# Mutating a minibinder against a Massilia phosphatase

The target is a TIGR01244 family phosphatase from Massilia.

Target sequence: MNIRYLDKEFAIAPQVAPGALPNLRDAGIATIICNRPDGEGNDQPSFAEVAEEARRHGVVAHYLPVVPGKITPRDVEAFAAIIADAPKPVLAYCRTGLRAETLWQLSDGLRQRGQSMAKGKA

Starting binder sequence: QEEENEDSEEDREEFMEELREIQKNNEEKIKELIKQAKGASDSSREAVMEELRFLMEMMERIERILARRQ

Predicted starting complex, target first:
């Protein structure tokens, strides 16, 4: 699995296989975020399958699917809010990692405003 | 090797194209929101303007990222 850290506590990767969860936990990953909609590709594990293995290994899992090119401000806000409250480090994934990286870059302002802006009402 | 790392120029170009596609899709939404704001009551306009502000902030961020490729 090709994990790439964009920050000390945040990484991106391509599709996470359920069987990779023990290795992710051993590498210190505490939270995963799935940005890939179920049913997008052949042989794609469902989020439910990945999340069940995450649960078994003490990794928090969040489902925030986005379609390529269709990221909205609400998606960016939700992404920042998950990261603000999640145990770190966080690994976000989609098919290649590209959508996860895009969400990270677009959420930078929300994350920098002291995380309170990630959820001004949370 | 031919794959210079995960940060190859090809991966960077895909990222920039993703941003341009997001920008294109949201430009139409901005036009729609402006039209809604013109026709809204005072209370409805406030909600529409908040959504427009958030969307324009995201678009400005995209523009800054794309400009750094220069």
């Amino acid at each position: 699995m090709n994990i790439r850290y964009l920050d000390k506590e945040f990484a991106i990767a391509p599709q996470v296989a359920p069987g990779a969860l023990p290795n992710l936990r051993d590498a210190g990953i505490a939270t995963i975020i799935c940005n890939r909609p179920d049913g997008e590709g052949n042989d794609q594990p469902s989020f439910a399958e990945v999340a069940e293995e995450a649960r078994r290994h003490g990794v928090v899992a969040h489902y925030l699917p986005v379609v390529p090119g269709k990221i909205t401000p609400r998606d960016v806000e939700a992404f920042a809010a998950i990261i603000a409250d999640a145990p770190k480090p966080v690994l976000a994934y989609c098919r290649t990692g590209l959508r996860a990286e895009t969400l990270w870059q677009l959420s930078d302002g929300l994350r920098q405003r002291g995380q309170s802006m990630a959820k001004g009402k949370a | 090797q031919e794959e210079e790392n995960e940060d190859s120029e090809e991966d960077r170009e895909e990222f920039m194209e993703e941003l341009r596609e997001i920008q294109k899709n949201n430009e139409e939404k901005i036009k729609e929101l402006i039209k809604q704001a013109k026709g809204a009551s005072d209370s409805s306009r406030e909600a529409v303007m908040e959504e427009l502000r958030f969307l324009m902030e995201m678009m400005e961020r995209i523009e800054r990222i794309l400009a750094r490729r220069q």

All structures and binding changes described here are computed predictions, not laboratory measurements.

## 1. E6R and E57F

In the binder, E6 of helix 1 has no stable target partner, while E57 of helix 2 forms a salt bridge with target R113. The mutant ranks level with the starting design, which remains the running best. Neither new residue holds a contact, so the lost bridge appears dispensable.

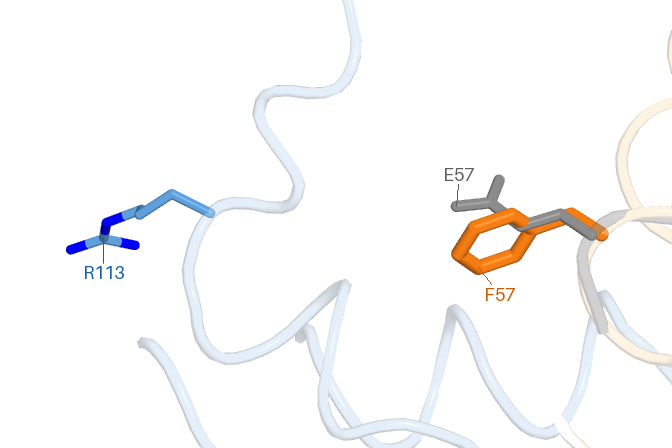
E57F near target R113, with the old side chain gray, the new one orange and the target's residues blue. Only one of the repeated predictions is pictured each time, with dashes for its possible hydrogen bonds; only those that persist from model to model count as bonds in the text.

## 2. L19I and I62F

Binder L19 and I62, one from each helix, both rest against target L106. The mutant is a poorer predicted binder and is dropped. It cannot be placed reliably on the target, so its contacts are unknown. A β-branched isoleucine or a bulky phenyl ring may fit badly around target L106, but either mutation could be responsible.

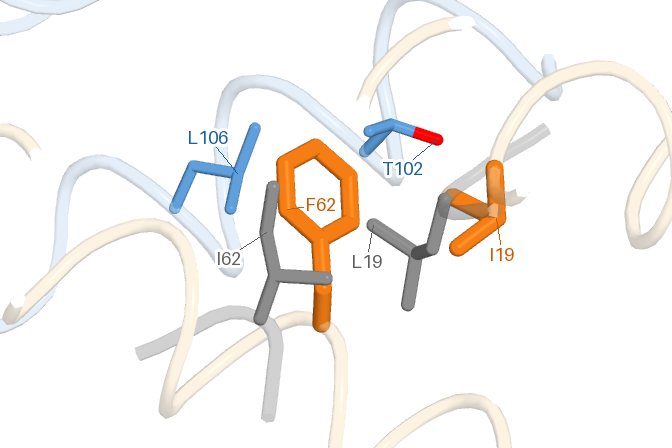
L19I and I62F with target T102 and L106.

## 3. E21R and E51H

Binder E21 lies against target G69, whereas E51 makes no lasting contact. This pair ranks lower than the running best and is discarded. No dependable bound arrangement emerges. Both mutations remove negative charge, which might be unfavorable near target K70 and R74, though no contacts are available to confirm this.

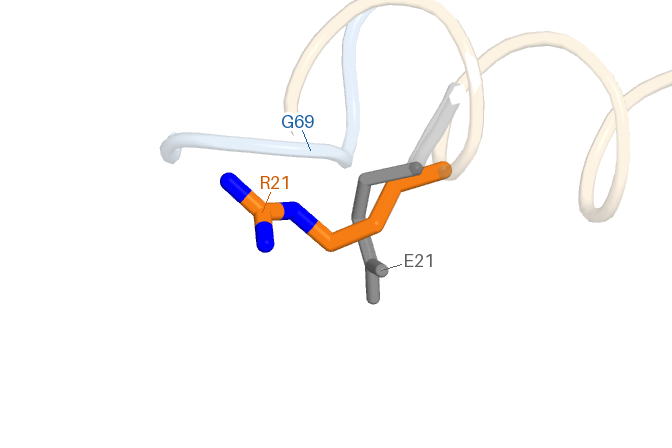
E21R beside target G69.

## 4. F15L

The ring of binder F15, in helix 1, meets L98, E101, T102 and Q105 along a target helix. The mutation is expected to enhance affinity, and the mutant becomes the running best. Leucine keeps these partners except Q105. A smaller, still hydrophobic side chain probably settles more comfortably against this helix than a rigid ring does.

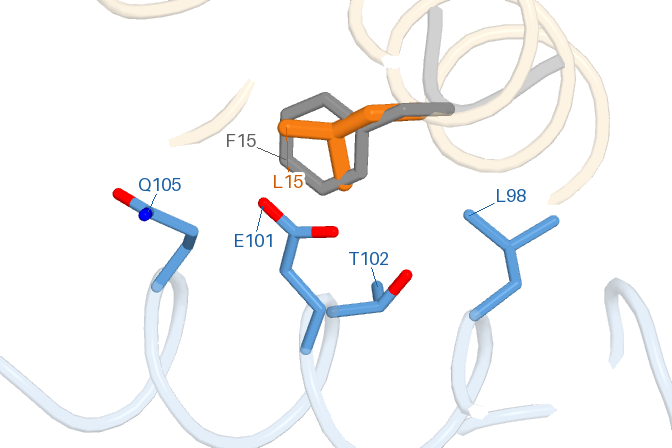
F15L among target L98, E101, T102 and Q105.

## 5. L15K

The binder's new L15 touches target L98, E101 and T102. With lysine there, the design is far inferior by the score, so leucine stays. The complex can no longer be modelled with confidence. Although lysine could in principle pair with target E101, the cost of burying its charge in a closely packed site likely dominates.

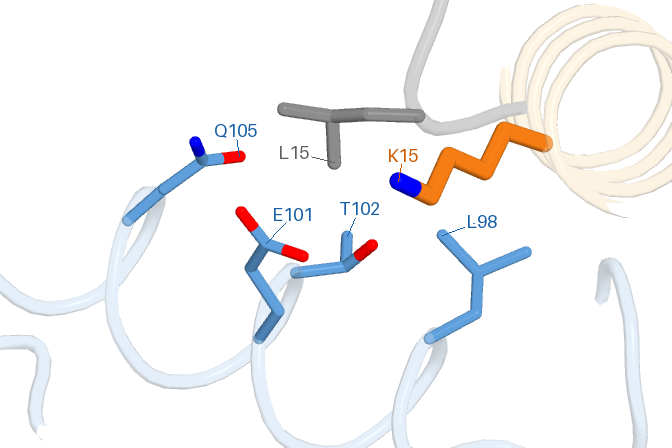
L15K among target L98, E101, T102 and Q105.

## 6. D11Q and F54M

Binder D11 only grazes target R4, and F54, in helix 2, leans on target P73. The result is a better predicted binder, and both mutations are carried forward. Q11 remains at the fringe of R4, while M54 keeps P73 and also reaches target R74. Flexible methionine may follow this surface more closely, although its effect is not separated from that of D11Q.

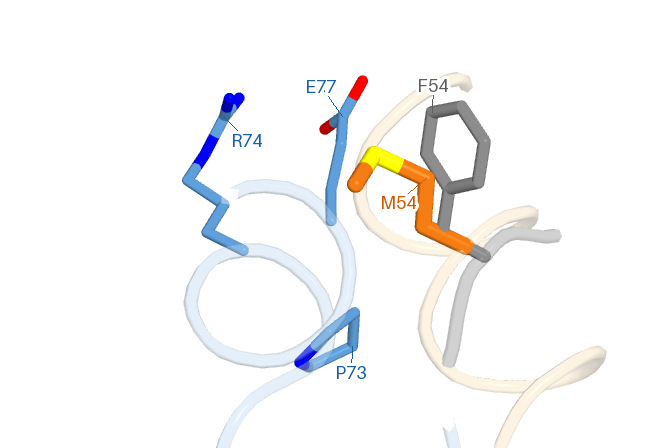
F54M with target P73, R74 and E77.

## 7. E14D

In helix 1, binder E14 sits against target L98. Shortening it leaves the ranking essentially unchanged, and the running best stands. Aspartate still touches L98, suggesting that this contact does not need glutamate's extra methylene group.

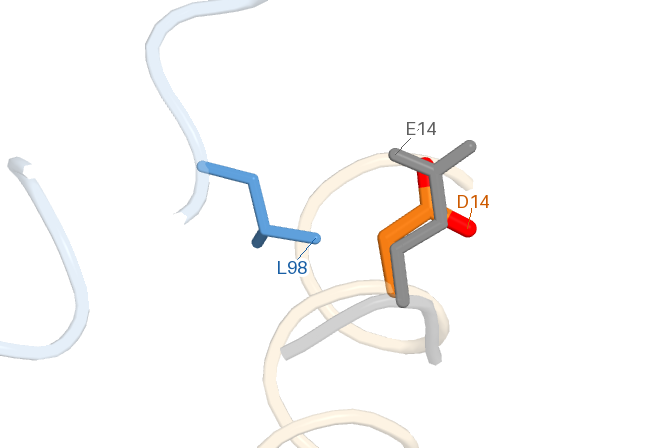
E14D next to target L98.

## 8. Q11E and R61M

Binder Q11 brushes target R4. In helix 2, R61 hydrogen-bonds to the backbone of target Q105, lies against L106 and forms a salt bridge with D108. The mutant is comparable by the score and is not kept. E11 gains a salt bridge to R4, M61 retains only L106, and binder M58 picks up target I71. The gains may offset the losses, or these polar links may simply contribute little.

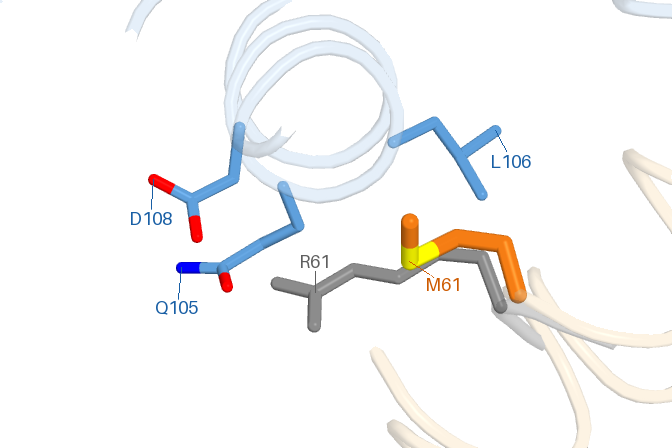
R61M with target Q105, L106 and D108.

## 9. E21G and M54F

Binder E21 contacts target G69, and M54 spans target P73 and R74. This mutant ranks far lower, leaving the running best in place. G21 scarcely reaches G69, and the restored F54 loses R74. Since earlier designs tolerate phenylalanine here, glycine plausibly adds to the damage by removing a side chain and loosening helix 1, but neither mutation is tested alone.

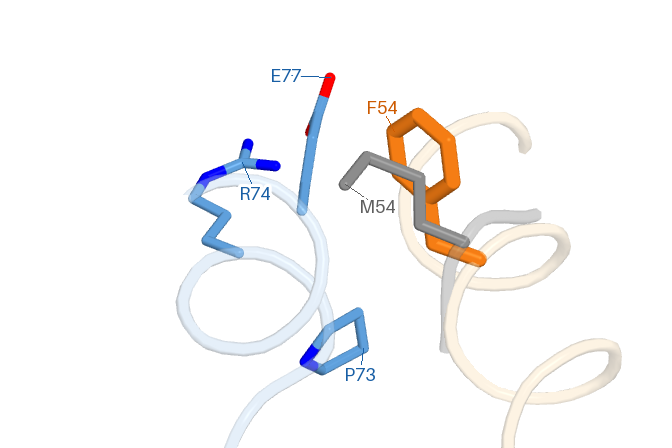
M54F with target P73, R74 and E77.

## 10. Q11E and I62V

Binder Q11 has only a marginal contact with target R4, while I62 presses on target L106. Predicted affinity hardly moves, and neither mutation is retained. E11 now lies along R4 and forms a salt bridge with it, but the shorter V62 almost loses L106. Again the added charge pair brings no net benefit, perhaps because it is exposed to water or is balanced by weaker packing.

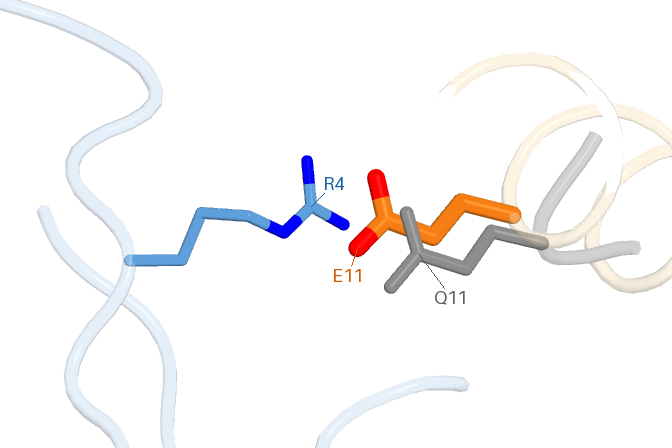
Q11E beside target R4.

## 11. L52I and I65L

Both positions are in binder helix 2, where L52 has no persistent target contact and I65 meets target Q105. The mutant is superior by the score and takes over as the running best. I52 stays off the interface, L65 keeps Q105, and binder M58 trades target L106 for I71. A small adjustment of the helix is possible, but the contacts do not clearly explain the gain.

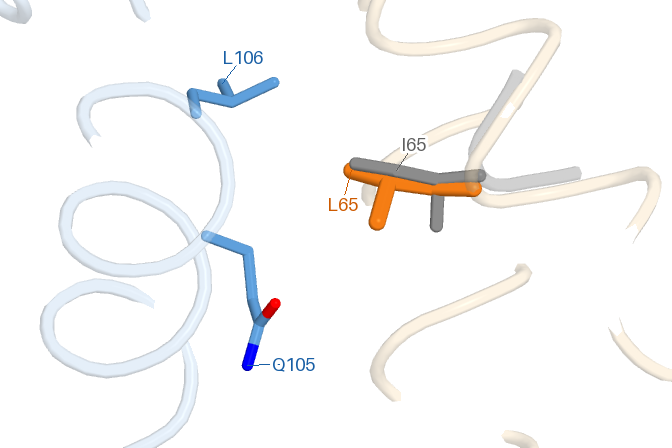
I65L with target Q105 and L106.

## 12. L55H

Binder L55 rests on target P73. Histidine gives a similar predicted binder, so the running best is unchanged. H55 still meets P73, while binder M58 shifts from target I71 back to L106, which binder I62 releases. The proline ring seems to accept a more polar neighbor at this position.

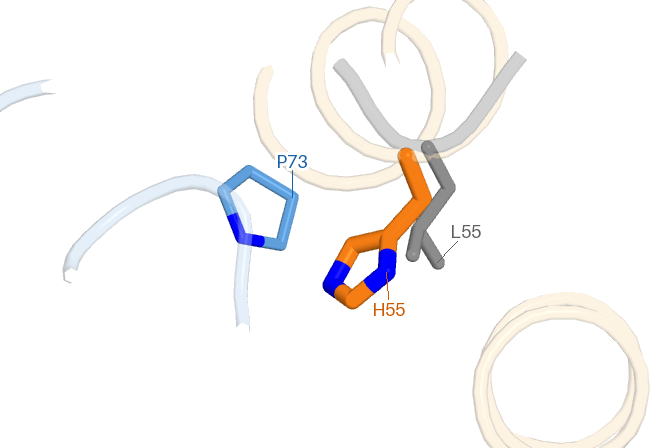
L55H against target P73.

## 13. E14D and A40S

Binder E14 touches target L98, and A40, in the loop between the binder's helices, has no regular target partner. The pair ranks alongside the running best and is set aside. D14 preserves the contact and S40 adds none, consistent with the earlier tolerance of a shorter acid at position 14.

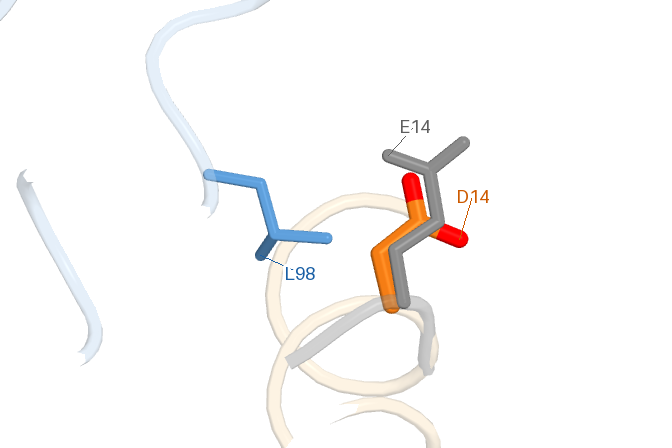
E14D with target L98.

## 14. N25F and L65V

Binder N25 hydrogen-bonds to the backbone of target G69, and L65 adjoins target Q105. Little change in affinity is expected, and the mutations are not adopted. F25 lies against target K70 instead, while V65 keeps Q105. Elsewhere, binder N26 bonds to the backbone of target I71, binder M58 adds target V76 and L106, and binder E21 loses G69. The target loop can apparently be held in more than one way.

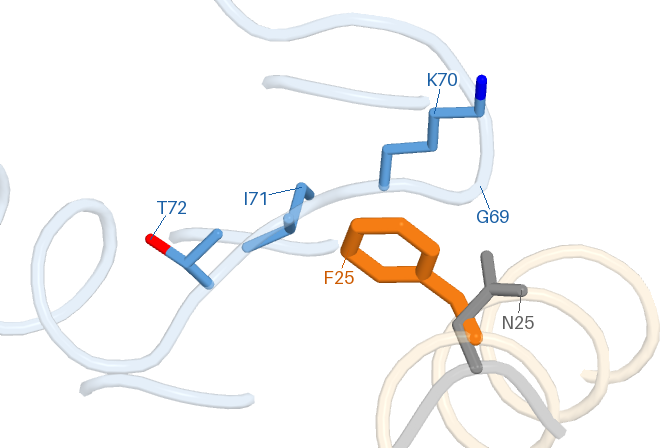
N25F beside target G69, K70, I71 and T72.

## 15. E46A and M58L

Binder E46 does not consistently touch the target, whereas M58 covers target I71, T72 and P73. By the score the mutant is roughly equivalent, and the running best holds. A46 remains uninvolved, and L58 keeps T72 and P73 while exchanging I71 for target L106. Either hydrophobic side chain seems able to fill this space.

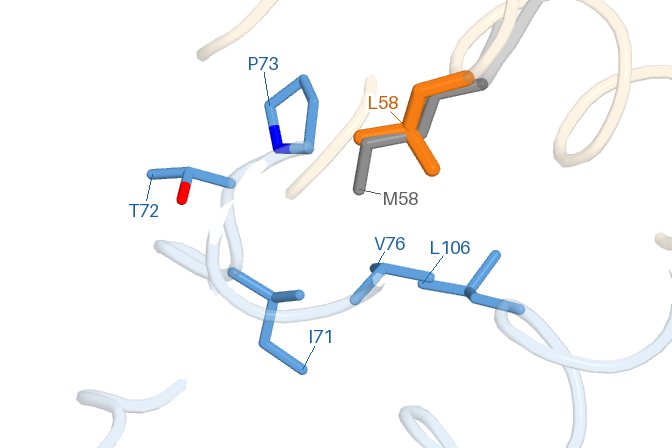
M58L among target I71, T72, P73, V76 and L106.

## 16. L55W and E57D

Binder L55 contacts target P73, while E57 has no stable partner in the running best. The ranking is about the same, so neither mutation is kept. W55 extends over target T72 as well as P73, and D57 stays unengaged. Binder M58 gains target V76, but binder I62 loses target L106, so the larger ring may redistribute packing without improving it.

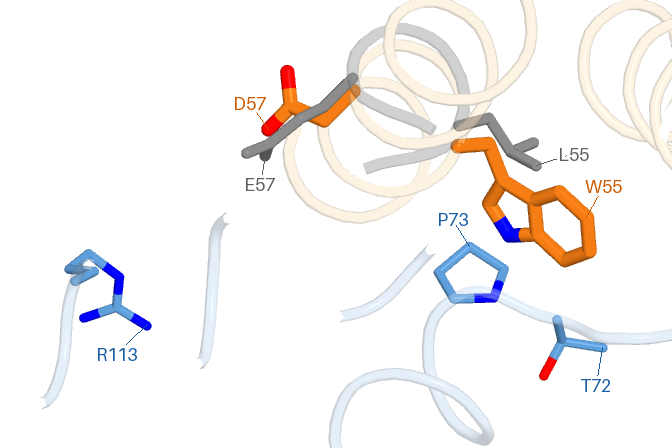
L55W and E57D with target T72, P73 and R113.

## The final design and the target's preferences

The overall best is mutant 11, which carries D11Q, F15L, L52I, F54M and I65L. It ranks far higher than the starting design, and its interface is predicted with confidence.

Final binder sequence: QEEENEDSEEQREELMEELREIQKNNEEKIKELIKQAKGASDSSREAVMEEIRMLMEMMERIERLLARRQ

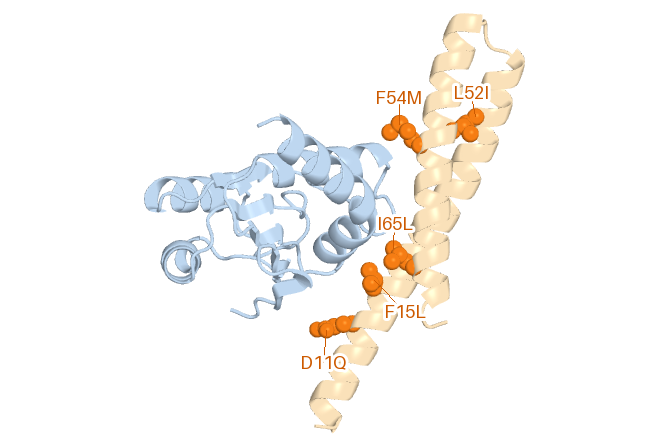
The final complex, with the target pale blue, the binder pale orange and side chains that differ from the start as orange spheres.

The predictions favor two binder helices that cover the target's P68–P73 stretch and its helical face from L98 to L106. In helix 1, the clearest preference is for a compact hydrophobic residue at position 15, where leucine outranks phenylalanine and lysine fares far worse than leucine. Binder E18 and N25 hydrogen-bond to the backbone of target G69, with E21 and I22 packed alongside, although E18 and I22 are never varied.

In helix 2, the favored design places M54, L55 and M58 around target P73, I62 against target L106 and L65 against target Q105. The support for M54 and L65 comes only from paired mutations. Position 55 also accepts histidine or tryptophan, and position 58 accepts leucine, while salt bridges from binder positions 11, 57 and 61 show no clear advantage.

The predictions argue against lysine at binder position 15. Less certainly, because the mutations come in pairs, they also disfavor glycine or arginine at position 21, and isoleucine at 19 combined with phenylalanine at 62.